# A minibinder for an Amycolatopsis oxidoreductase

The target is an NAD(P)-dependent oxidoreductase of the SDR family from Amycolatopsis, possibly just one domain of it. The site combines a stretch of β-strand with nearby helices and loops. The binder has 65 residues, forming three helices and two strands. Structures and outcomes here all come from prediction, not measurement, and real binding may differ.

Target sequence: MIRAFAPALGSNGGGAILNVLSNLSWLSYDENNAYAVAKSAEWSLTNGVRLELAGQGTLVSGVVFGPTATETMRTHASDAVMNDPVDIVRTALDGIEAGTTEIIADRFGAEAKAALSGPPRGFVLETVPRG

Starting binder: MRERLEEARKRALEVKTEEELEELFKNFTRKDYIRYIALVLENQLEATIFANPSKKYYIYVKDNF

Every edit is to the binder. Each variant is built on the running best and compared with it.

## The strands and their approach

Do tyrosine in place of Gln44 and arginine in place of Lys55 improve binding? No, the predicted effect is roughly neutral, and the starting design stays. Gln44, in the loop before the first strand, lies against the target's Thr70 and Thr72 and hydrogen-bonds to the latter. Neither new residue holds a contact, but a new backbone hydrogen bond from Ala47 to the target's Val20 may compensate.

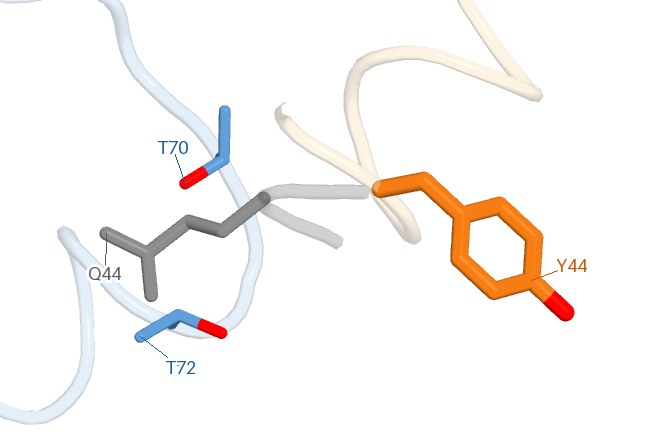
Tyrosine in place of Gln44 near Thr70 and Thr72, with the old side chain gray, the new one orange and target residues blue. Each close-up shows one of several predicted models, with close polar atoms joined by dashes; only those that persist from model to model count as bonds in the text.

True or false: leucine in place of Ala51, with serine in place of Tyr60, would favor binding? True, by prediction, and both edits carry forward. Leu51, on the first strand, keeps the backbone hydrogen bond to the target's Ala16 and adds side-chain packing there. Ser60 gives up tyrosine's contact with the target's Met1. The added nonpolar contact is a plausible cause, though the edits are not separated.

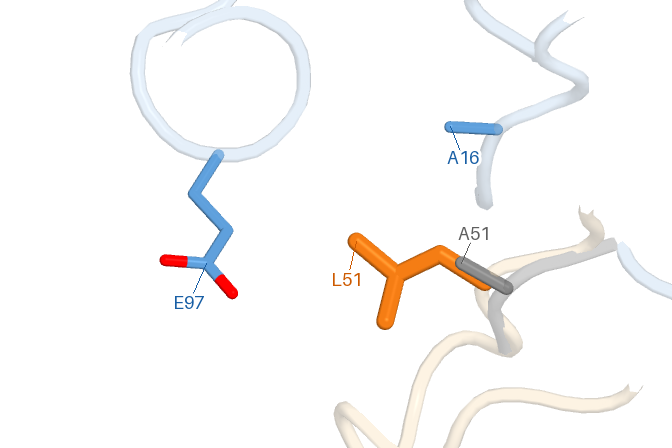
Leucine in place of Ala51, with the target's Ala16 and Glu97.

Do valine in place of Leu21 and lysine in place of Tyr57 affect binding? They seem to: predicted binding weakens. Tyr57, on the second strand, covers the target's Leu93 and Ile96 and hydrogen-bonds to its Glu97. Lysine makes no lasting contact despite its complementary charge, and the binder shifts. Position 21, in the second helix, holds no contact either way.

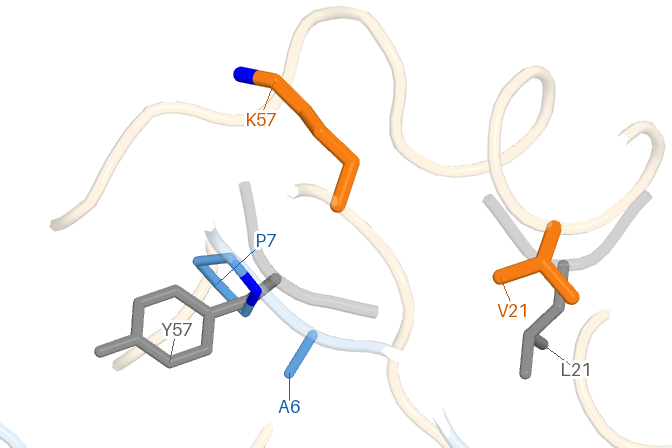
Lysine in place of Tyr57 and valine in place of Leu21, with the target's Ala6 and Pro7 and the old binder overlaid on the new pose.

Would you keep a variant with aspartate in place of Leu21 and isoleucine in place of Gln44? Drop it; predicted binding suffers badly, and no reliable pose emerges. Isoleucine cannot make glutamine's hydrogen bond to the target's Thr72, but losing it was tolerated with tyrosine. That casts suspicion on Asp21, whose charge might disturb the binder's fold.

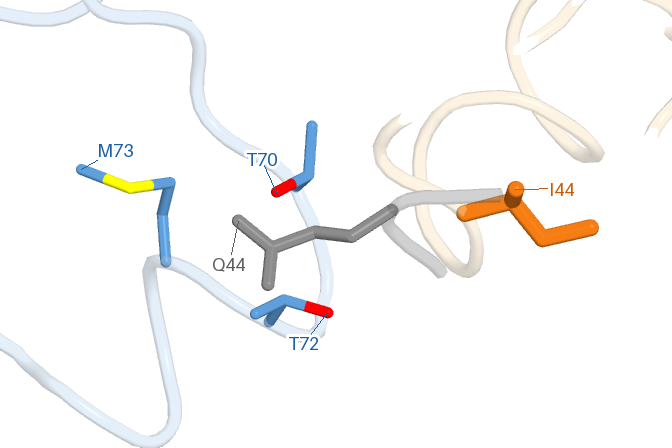
Isoleucine in place of Gln44, with the target's Thr70, Thr72 and Met73.

What happens with valine in place of Ile49, phenylalanine in place of Leu51, alanine in place of Ser60 and glutamine in place of Lys62? Predicted binding goes down. Positions 49 and 51 keep their backbone bonds and packing with the target's Leu18 and Ala16. Ala60 loses a faint contact, and position 62 moves from the target's Arg3 to Met1. These modest differences do not clearly explain the decline.

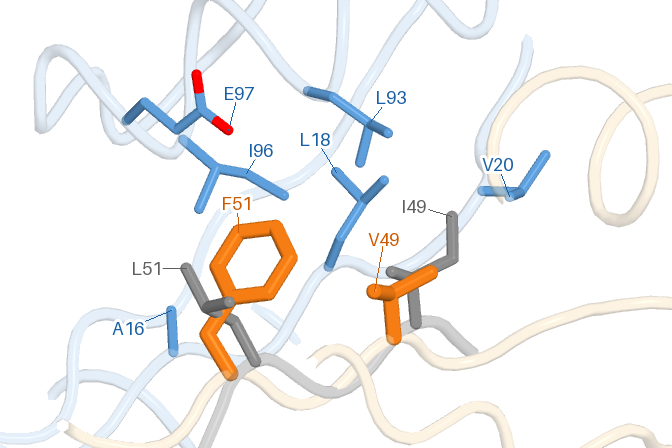
Valine in place of Ile49 and phenylalanine in place of Leu51, near the target's Ala16 and Leu18.

## The third helix and its neighbors

Do methionine in place of Ala38 and alanine in place of Leu51 improve binding? No, predicted binding is much worse. Met38 meets the target's Pro85 and Val86, as alanine does, but its bulk may crowd the third helix, whose Ile37 loses the target's Leu93. Ala51 also surrenders the packing on the target's Ala16, so either edit could contribute.

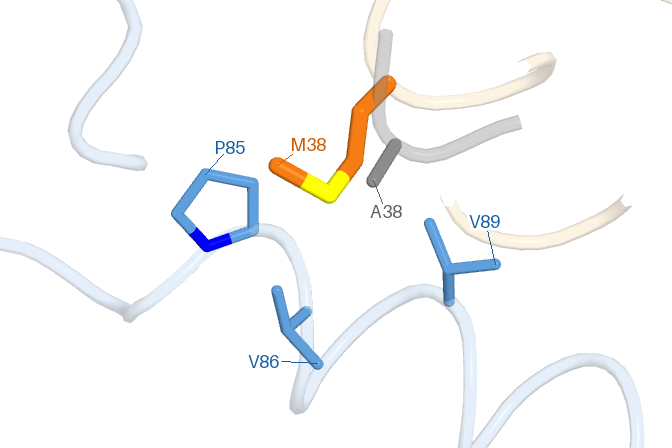
Methionine in place of Ala38, with the target's Pro85, Val86 and Val89.

True or false: alanine in place of Lys16, methionine in place of Ile34, glutamate in place of Ile37 and glutamine in place of Glu46 would favor binding? False; the prediction is far worse, with no trustworthy placement of the binder. Both isoleucines rest on the target's Val89, and Ile37 also reaches its Leu93. A carboxylate against that nonpolar patch is a likely culprit, though four edits share the result.

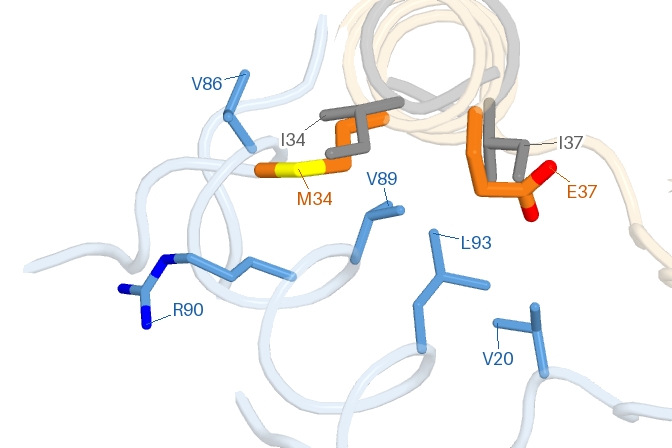
Methionine in place of Ile34 and glutamate in place of Ile37, near the target's Val89 and Leu93.

Do proline in place of Leu21 and alanine in place of Lys62 affect binding? They seem to: modelled binding weakens. Position 62, on the second strand, trades the target's Arg3 for Met1, while position 21 still holds no contact. Proline lacks a backbone hydrogen-bond donor and may disrupt the second helix.

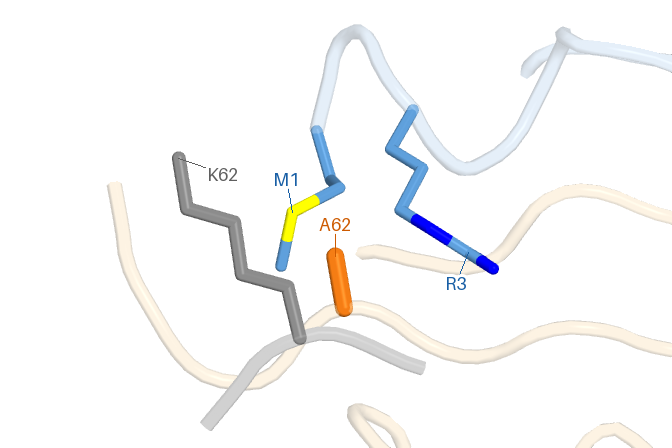
Alanine in place of Lys62, with the target's Met1 and Arg3.

Would you keep threonine in place of Leu21, arginine in place of both Leu41 and Glu42, and proline in place of Phe50? Drop them; predicted binding falls steeply and the binder sits differently. Phe50's packing on the target's Phe5, Leu9 and Ile17 disappears, as do Glu42's contact with its Pro85 and Leu41's light contacts. Proline probably distorts the pairing strand, and the arginines bring charge to a largely nonpolar surface.

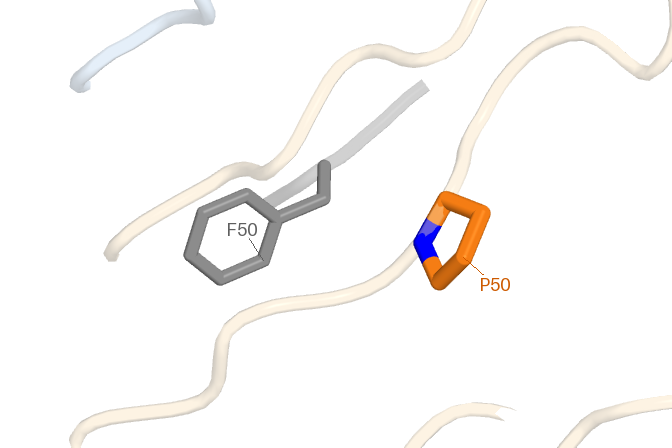
Proline in place of Phe50, with the old binder overlaid on the new pose and no target residue near enough to draw.

## Charged and nonpolar contacts around the site

What happens with phenylalanine in place of Tyr36 and aspartate in place of Glu46? Predicted binding goes up, and this becomes the running best. Asp46, on the first strand, restores a salt bridge to the target's Lys39 that glutamate makes in the starting design but has since lost. It remains near the target's like-charged Glu42. The shorter side chain may position the charge better, though Phe36, which holds no target contact, could help indirectly.

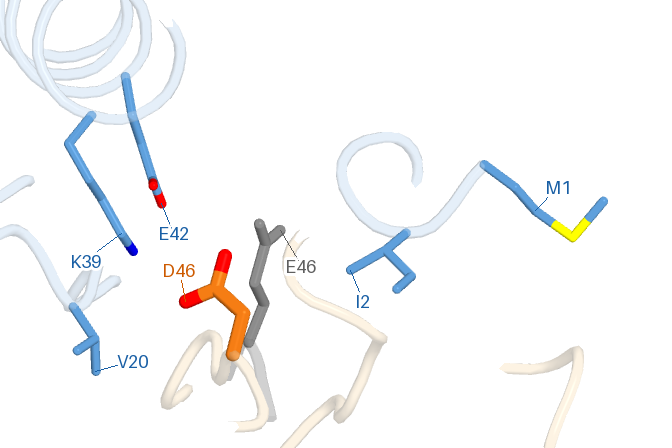
Aspartate in place of Glu46, with the target's Lys39 and Glu42.

Do aspartate in place of Glu18 and proline in place of Glu42 improve binding? No, the computed result is far worse. Position 18 only grazes the target before and after. Pro42 loses the contact with the target's Pro85, and neighboring Leu41 loses its Phe65, suggesting that proline deforms the end of the third helix.

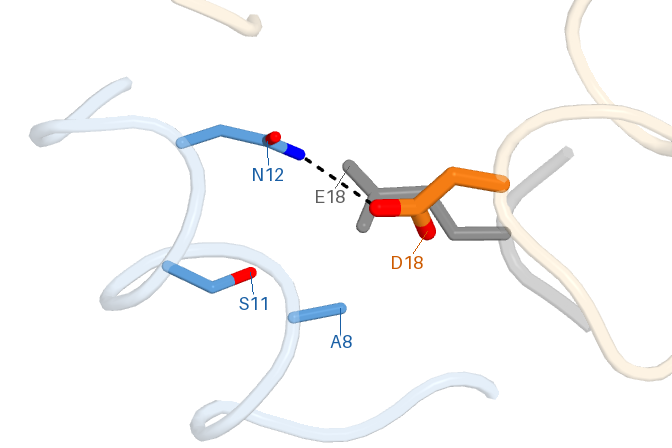
Aspartate in place of Glu18 near the target's Ala8, Ser11 and Asn12, with the old binder overlaid on the new pose.

True or false: valine in place of Ile37, with alanine in place of Val61, would favor binding? False; it is predicted to disfavor binding strongly. Valine, one carbon shorter, keeps the target's Val89 but no longer reaches its Leu93, and the binder shifts. Position 61 has no lasting target contact, so any harm there may come through the binder's own packing.

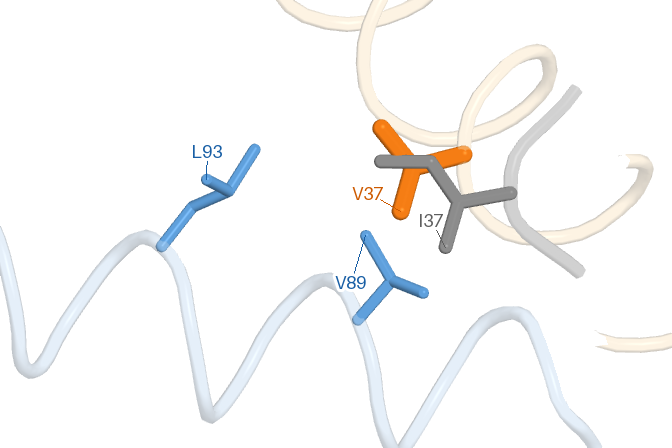
Valine in place of Ile37, with the target's Val89 and Leu93.

Do valine in place of Leu21 and phenylalanine in place of Tyr57 affect binding? They seem to: predicted binding weakens sharply. Phe57 still covers the target's Leu93 but, lacking the hydroxyl, loses the hydrogen bond to its Glu97. Position 21 just brushes the target's Phe5 either way. The hydroxyl may matter, but Val21 accompanies both substitutions of Tyr57 and could be responsible too.

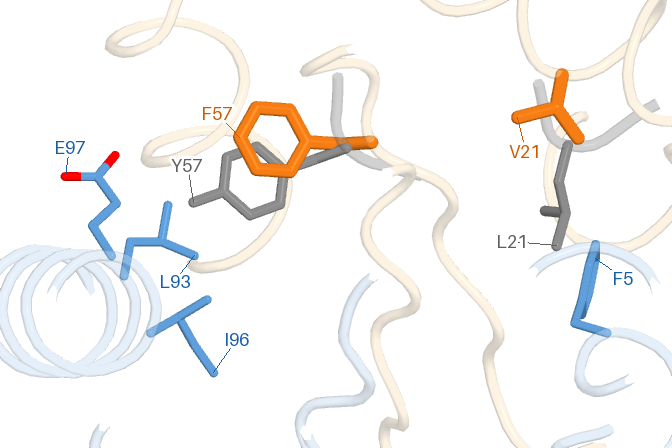
Phenylalanine in place of Tyr57 and valine in place of Leu21, with the target's Phe5, Leu93, Ile96 and Glu97.

## The first strand and its surroundings

Would you keep lysine in place of Arg30 and leucine in place of Phe50? Drop them; binding is expected to suffer. Lys30, on the third helix, preserves the salt bridges to the target's Asp94 and Glu97. Leu50 keeps the target's Ile17 but exchanges its Leu9 for Phe5, and may fill this nonpolar patch less well than a ring.

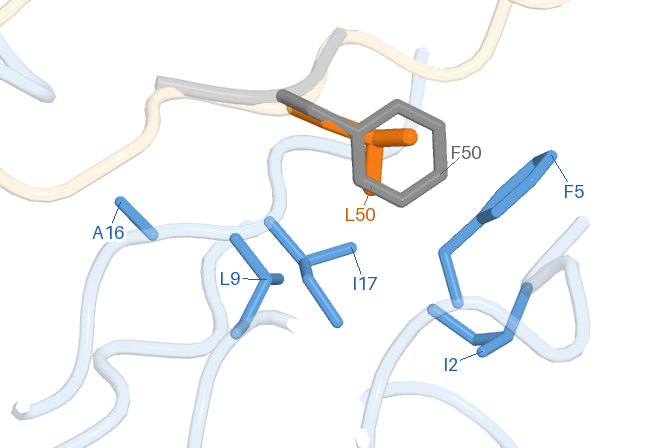
Leucine in place of Phe50, with the target's Phe5, Leu9 and Ile17.

What happens when leucine in place of Phe50 is paired with tyrosine in place of Asn64? Predicted binding goes down. Near the binder's C-terminus, Tyr64 keeps the contact with the target's Tyr35, adds its Ala38 and Lys39, and hydrogen-bonds to that lysine. Yet Leu50 again misses the target's Leu9, making it the likelier cause of both declines.

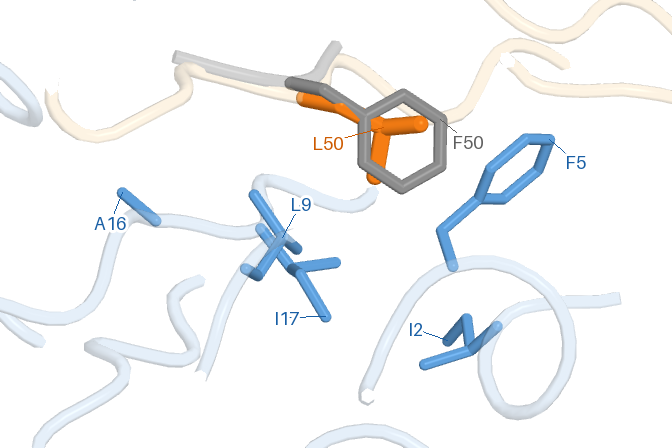
Leucine in place of Phe50, near the target's Ile2, Phe5, Leu9 and Ile17.

Do lysine in place of Glu7, tyrosine in place of both Arg35 and Phe50, and glutamine in place of Lys62 improve binding? Yes, in the prediction, and all four join the running best. Tyr50 reaches the target's Phe5 as well as Leu9 and Ile17. Tyr35 packs against the target's Val86, where arginine held no contact. Gln62 meets the target's Met1, and Lys7 stays clear. Broader aromatic packing is a reasonable explanation, but no edit is isolated.

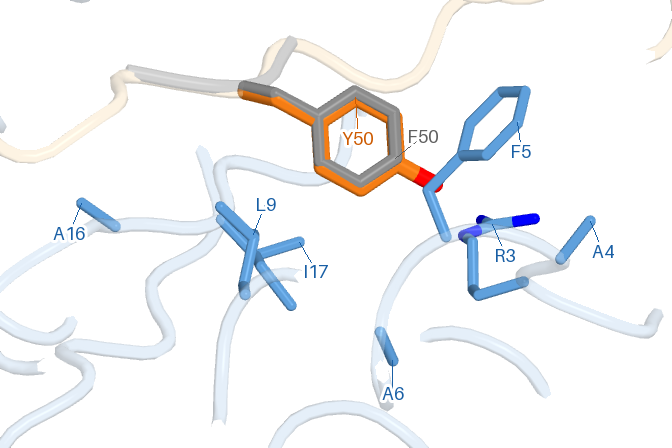
Tyrosine in place of Phe50, with the target's Phe5, Leu9 and Ile17.

True or false: valine in place of Ile34, serine in place of Ala38, glutamate in place of Leu41 and phenylalanine in place of Tyr58 would favor binding? False; predicted binding drops heavily. Val34 moves toward the target's Pro85, Ser38 leaves that proline and Val86 for Thr70, and Ile37 loses the target's Leu93. Phe58 loses only faint contacts. Polar groups at 38 and 41 may unseat the helix from its nonpolar bed.

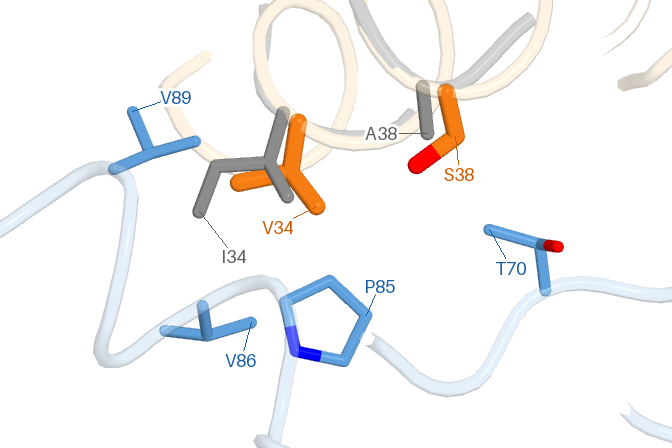
Valine in place of Ile34 and serine in place of Ala38 near the target's Thr70, Pro85, Val86 and Val89, with the old binder overlaid on the new pose.

Do phenylalanine in place of Ala47 and valine in place of Ile49 affect binding? They seem to: computed binding weakens. Phe47 presses on the target's Val20, which alanine only skims, and Val49 retains its hold on the target's Leu18. Elsewhere the binder loses contact with the target's Arg90 and Met1, so the ring may be too bulky.

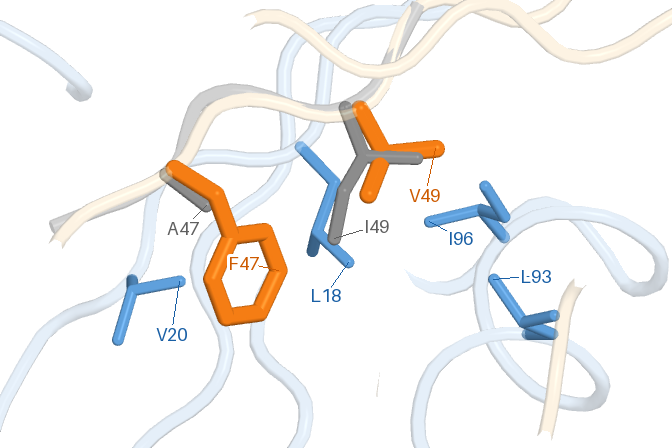
Valine in place of Ile49 and phenylalanine in place of Ala47, near the target's Leu18 and Val20.

Would you keep glutamate in place of Lys31 and phenylalanine in place of Ala47? Drop them; predicted binding suffers. Glu31 gains a salt bridge to the target's Arg90, and Phe47 again meets its Val20, but contacts with the target's Phe5, Leu93 and Ile96 are lost. The shared Phe47 may be displacing other parts of the interface.

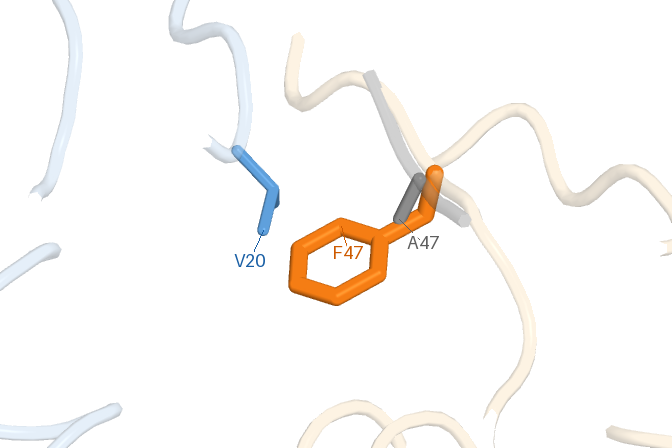
Phenylalanine in place of Ala47, with the target's Val20.

## What this target wants

The best design carries Lys7, Tyr35, Phe36, Asp46, Tyr50, Leu51, Ser60 and Gln62. Its modelled interface is confident, and it is predicted to bind far better than the start.

Final binder: MRERLEKARKRALEVKTEEELEELFKNFTRKDYIYFIALVLENQLDATIYLNPSKKYYISVQDNF

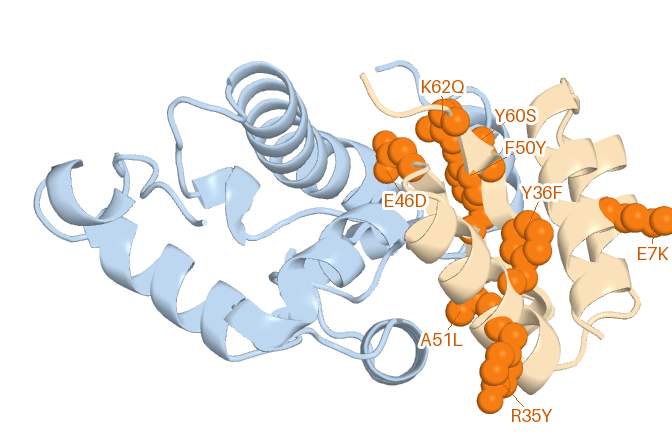
The final complex, with the target pale blue, the binder pale orange and side chains that differ from the start as orange spheres.

The predictions favor a strand paired with the target's Ala16 and Leu18, carrying isoleucine at 49, an aromatic ring at 50 and leucine at 51. Beside it, they favor nonpolar packing from Ile34, Tyr35, Ile37 and a small Ala38 along the target's surface from Pro85 to Leu93. Polar anchors complete the interface: Arg30 to the target's Asp94 and Glu97, Tyr57 to its Glu97, and Asp46 to its Lys39.

Since the edits came in groups, each preference is an inference. The predictions argue against proline in the helices or pairing strand, charge at 37 or 41, shorter side chains at 37 or 50, bulk at 38 or 47, and replacing Leu21 or Tyr57.